# Nanobody replacements against a replicative DNA helicase

Target, replicative DNA helicase from Gammaproteobacteria (possibly a single domain): MKAPLYTDILAICQEIANASNTDNDELRLASCKKLQVLCATNQDSPKDHPLQWEALADFTEDGEQAMDIYEVALATAEKLALPVFTASAYLAMALRQVEFEEKEQALIFANKANDVAQSIESEELKTEITELLSQLTQE

Starting nanobody, numbered sequentially: QVQLQESGGGLVQAGGSLRLSCAASGSITYKYDMTWYRQAPGKQREWVATMDYFGEEAYASSVEGRFTLSRDNAKNTVYLQMNSLKPEDTAVYYCNLMAGINLYWGQGTQVTVSS

All structures and binding outcomes described here are computed rather than measured.

## 1. Positions 55 and 99

Q: With the starting nanobody as the template, what do Gly55→Arg (CDR2) and Ala99→Lys (CDR3) do?

A: The mutant ranks lower and is dropped. Neither original residue has a steady partner. Arg55 gains a salt bridge to target Glu124, while Lys99 finds nothing. Binder Tyr30 shifts off target Leu95, and binder Asp52 loses its hydrogen bond to target Tyr6, which may outweigh the gain.

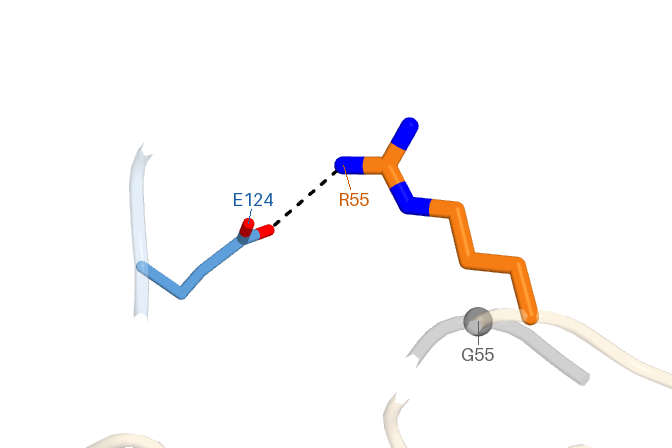
Gly55→Arg beside target Glu124, with the old side chain gray, the new one orange and the target residue blue. Dashes in these pictures mark polar contacts in a single prediction; the discussion ignores those that don't recur across predictions.

## 2. Positions 50, 53 and 58

Q: How do Thr50→Lys, Tyr53→His and Ala58→Met fare in CDR2?

A: They rank far worse, so the template stays. The original residues touch target Leu10, Leu125 and Tyr6, respectively. The mutant cannot be placed reliably, so its contacts offer no explanation.

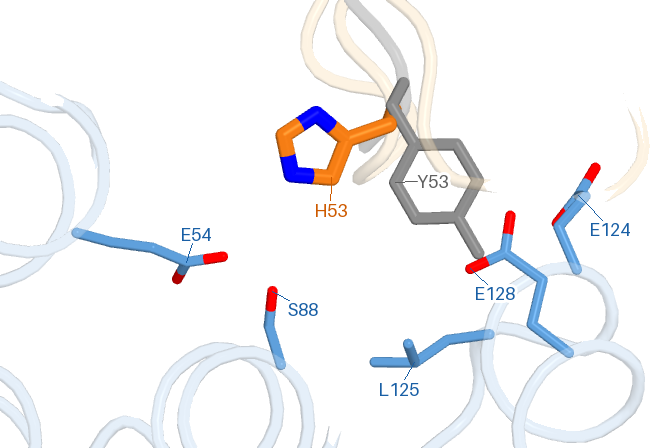
Tyr53→His with target Glu54, Glu124 and Leu125.

## 3. Positions 55 and 100

Q: What if Gly55→Arg is paired with Gly100→Arg in CDR3?

A: This mutant ranks far higher and becomes the template. Gly100 only grazes the target, whereas Arg100 lies against target Asp58 and forms a salt bridge with Glu99. Arg55 has no steady partner here, so Arg100 reaching this acidic patch is the likelier cause, though it is never tested alone.

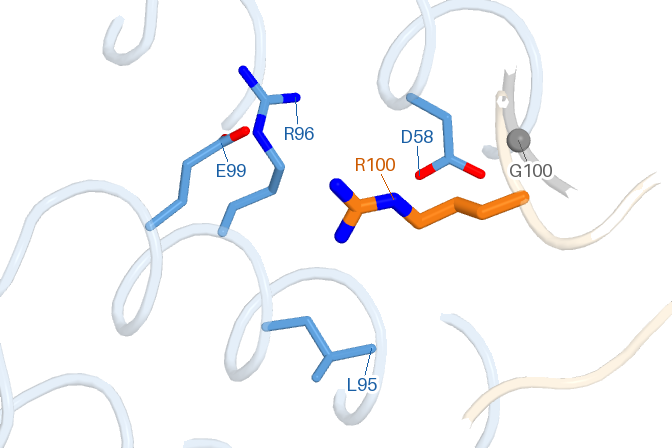
Gly100→Arg with target Asp58, Leu95, Arg96 and Glu99.

## 4. Position 103

Q: What follows from Leu103→Asn in CDR3?

A: The mutant is far inferior by the score, and leucine stays. Both residues make a backbone hydrogen bond with target Asn21, but asparagine trades packing against target Ala17 and Asn18 for a hydrogen bond to Asn18. Nonpolar coverage seems to matter more here.

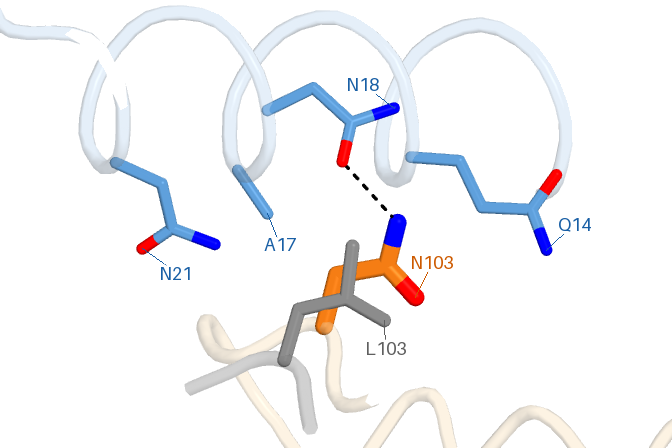
Leu103→Asn with target Ala17, Asn18 and Asn21.

## 5. Position 101

Q: How does Ile101→Phe in CDR3 compare with the template?

A: It ranks far lower and is discarded. Isoleucine rests against target Asp58 and Phe59; the ring keeps Phe59 but exchanges Asp58 for Ser20. Binder Tyr30 and Trp105 lose hydrogen bonds to the target, suggesting that the extra bulk disturbs the wider fit.

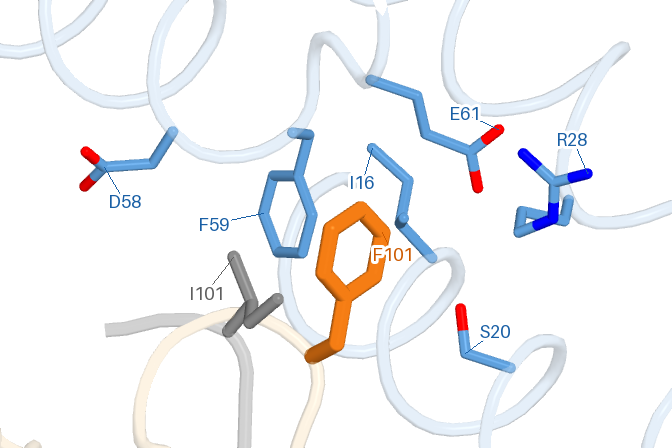
Ile101→Phe with target Ser20, Asp58 and Phe59.

## 6. Positions 30 and 101

Q: What about Tyr30→Ser in CDR1 together with Ile101→Arg?

A: The pair underperforms in silico and is dropped. Serine loses tyrosine's contact with target Leu95 and its backbone hydrogen bond to Glu128. Arg101 forms a salt bridge with target Glu99 but approaches the positive Arg96. Lost packing, repulsion or both may be responsible.

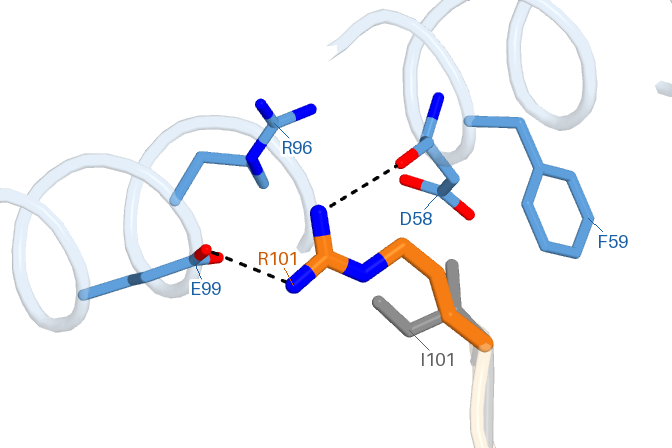
Ile101→Arg with target Asp58, Phe59, Arg96 and Glu99.

## 7. Position 53

Q: What does Tyr53→Lys do in CDR2?

A: It ranks better and joins the template. Tyrosine contacts target Glu124 and Leu125 and hydrogen-bonds to their backbone, while lysine merely brushes target Glu54. The contacts do not readily explain the gain, although a positive charge may suit these acidic surroundings.

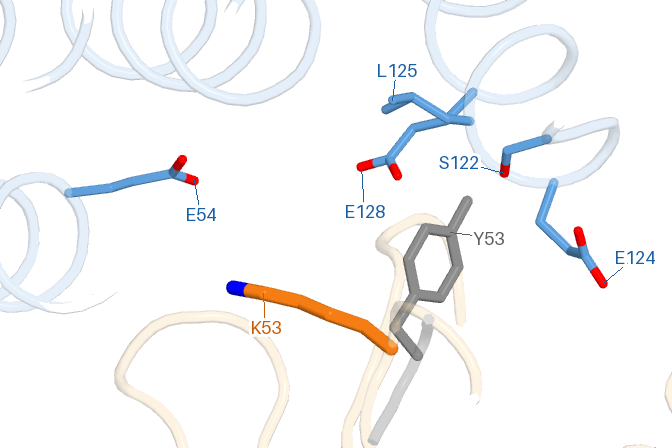
Tyr53→Lys with target Glu54, Glu124 and Leu125.

## 8. Positions 101 and 103

Q: How does CDR3 respond to Ile101→Val and Leu103→Thr?

A: The mutant ranks far worse, and neither is kept. Both smaller residues retain their partners, although CDR2 loses contacts with target Tyr6 and Leu10. As in mutant 4, a polar residue at 103 may cover target Ala17 and Asn18 less well, but the two replacements cannot be separated.

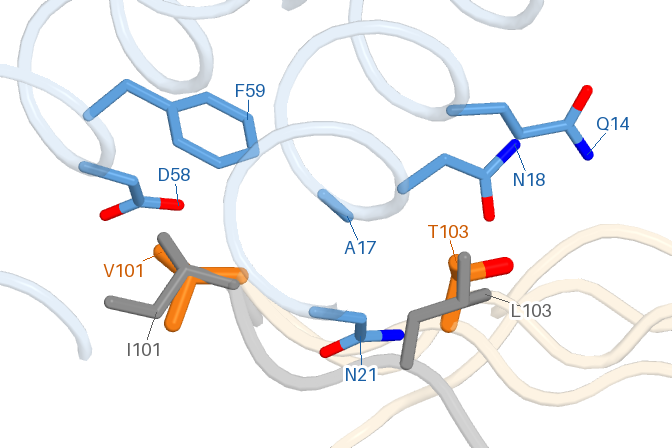
Leu103→Thr and Ile101→Val with target Ala17, Asn18, Asp58 and Phe59.

## 9. Position 101

Q: What is the effect of Ile101→Thr alone?

A: The ranking is about the same, so the template stands. Threonine, branched like isoleucine, still sits against target Asp58 and Phe59. This site apparently tolerates a small polar side chain.

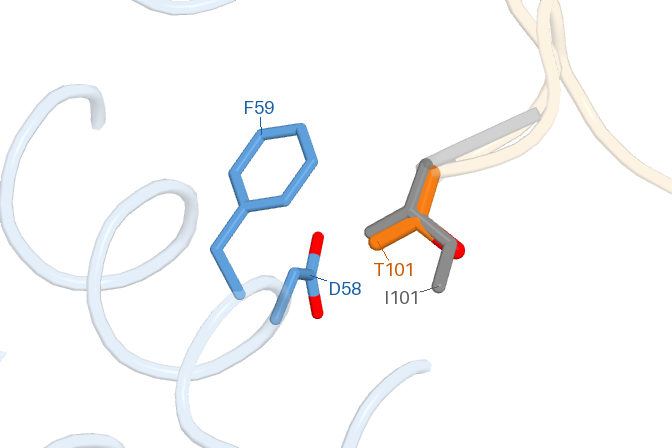
Ile101→Thr with target Asp58 and Phe59.

## 10. Positions 54, 57 and 58

Q: Where do Phe54→Arg, Glu57→Asp and Ala58→Gly, all in CDR2, leave the design?

A: It is far inferior by the score, and all three are dropped. Phe54 lies against target Val84, Phe85 and Ser88; arginine gives up Val84 while gaining a salt bridge to target Glu54. Asp57 keeps the backbone hydrogen bond to target Lys2, but Gly58 scarcely reaches target Tyr6. The new charge pair probably cannot repay the lost nonpolar contact.

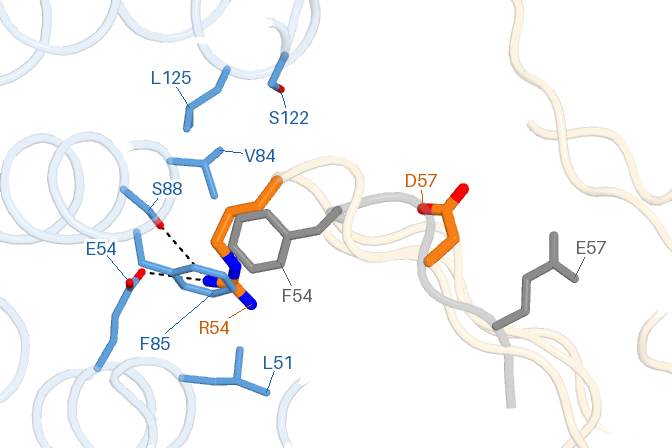
Phe54→Arg and Glu57→Asp with target Glu54, Val84, Phe85 and Ser88.

## 11. Positions 31, 52 and 101

Q: What comes of combining Lys31→Tyr (CDR1), Asp52→Asn (CDR2) and Ile101→Thr?

A: The mutant outperforms the template in silico and replaces it. Tyr31 keeps lysine's hydrogen bond to target Ser88 and contact with Glu128, and also covers Leu91, Glu124 and Leu125. Asn52 stays against target Tyr6 without aspartate's hydrogen bond, and binder Lys53 gains a salt bridge to target Glu54. Thr101 alone is neutral, so the broad ring is a plausible cause, though Asn52 may contribute.

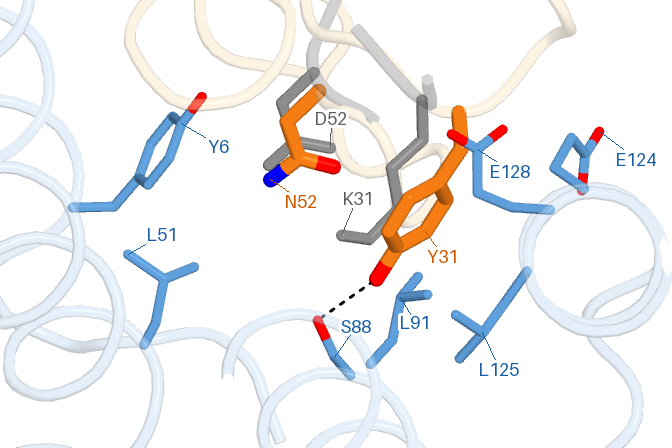
Lys31→Tyr and Asp52→Asn with target Tyr6, Ser88, Leu91 and Leu125.

## 12. Positions 55 and 96

Q: How do Arg55→Lys in CDR2 and Asn96→Gln in CDR3 fare?

A: They rank far lower and are discarded. The salt bridge from 55 to target Glu124 and the hydrogen bond from 96 to target Gln14 both survive, so direct contacts explain little. Altered side-chain lengths may shift the fit, since binder Trp47, Lys53 and Phe54 all lose contacts.

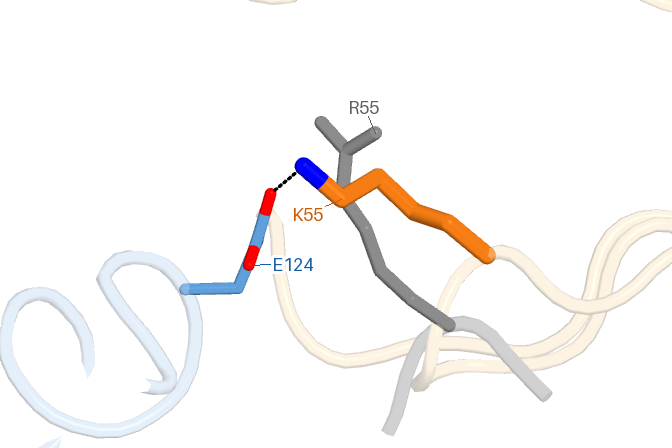
Arg55→Lys beside target Glu124.

## 13. Position 58

Q: What does Ala58→Ser do in CDR2?

A: It ranks about level with the template, which keeps alanine. Serine preserves the contact with target Tyr6 and adds a hydrogen bond to Lys2, perhaps only replacing bonds to water.

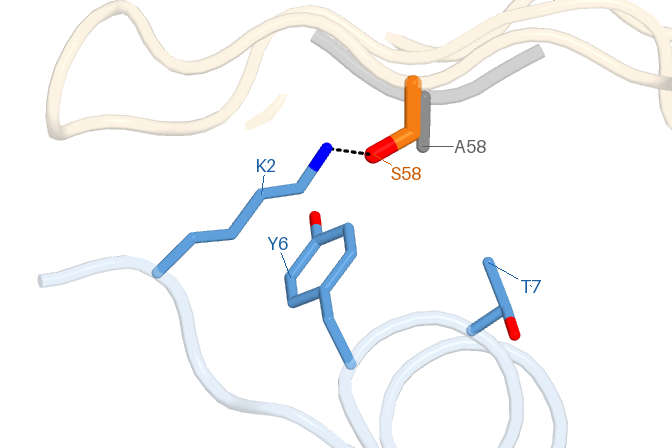
Ala58→Ser with target Lys2, Tyr6 and Thr7.

## 14. Positions 31 and 35

Q: What happens with Tyr31→Trp and Thr35→Asp in CDR1?

A: The mutant underperforms by a wide margin in silico and is dropped. Tryptophan loses tyrosine's hydrogen bond to target Ser88 and its contact with Leu91. Thr35 only skims target Leu10 and Gln14; aspartate hydrogen-bonds to Gln14 but may bring charge too near the leucine. Either replacement could be costly.

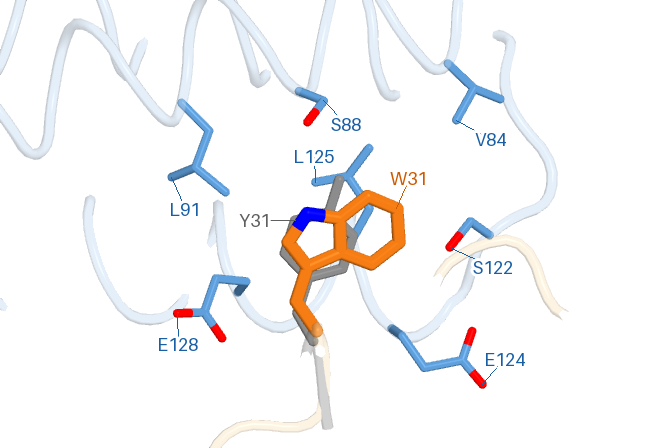
Tyr31→Trp with target Ser88, Leu91, Leu125 and Glu128.

## 15. Positions 50 and 55

Q: How do Thr50→Leu and Arg55→Asn in CDR2 compare with the template?

A: They are roughly tied with it by the score and are not adopted. Leucine extends threonine's contact with target Leu10 to Met1 and Tyr6, while Asn55 forfeits the salt bridge to target Glu124. Gain and loss may cancel.

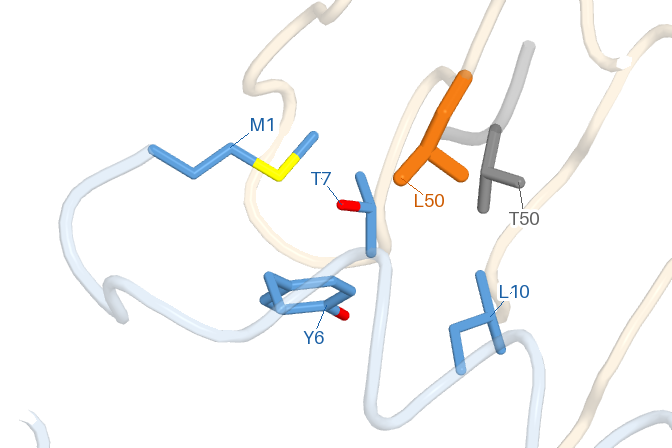
Thr50→Leu with target Met1, Tyr6 and Leu10.

## The final design and what the target wants

Mutant 11 is the best overall and ranks far higher than the start. It carries Lys31→Tyr, Asp52→Asn, Tyr53→Lys, Gly55→Arg, Gly100→Arg and Ile101→Thr, and its interface is predicted with confidence.

Final sequence: QVQLQESGGGLVQAGGSLRLSCAASGSITYYYDMTWYRQAPGKQREWVATMNKFREEAYASSVEGRFTLSRDNAKNTVYLQMNSLKPEDTAVYYCNLMARTNLYWGQGTQVTVSS

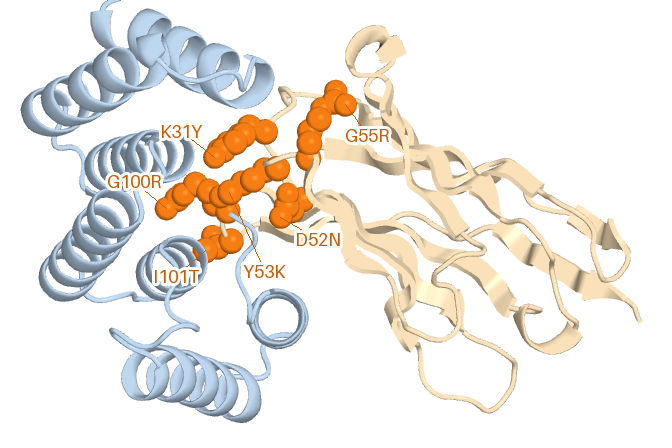
The final complex, with the target pale blue, the binder pale orange and side chains that differ from the start as orange spheres.

The predictions favor positive binder side chains facing acidic target residues: Arg100 at Asp58 and Glu99, Lys53 at Glu54 and, less certainly, Arg55 at Glu124. They also favor nonpolar coverage of the target's helices, with binder Tyr31 over Leu91 and Leu125, binder Phe54 over Val84 and Phe85, and binder Leu103 over Ala17 and Asn18. Binder Tyr37 and Asn96 supply hydrogen bonds to target Gln14. Binder position 101 accepts isoleucine or threonine, and 58 accepts alanine or serine.

The predictions disfavor phenylalanine at 101 and asparagine at 103. Combined replacements also cast doubt on tryptophan at 31, arginine at 54, glutamine at 96 and threonine at 103. In general, they argue against giving up nonpolar packing merely to add a hydrogen bond or salt bridge.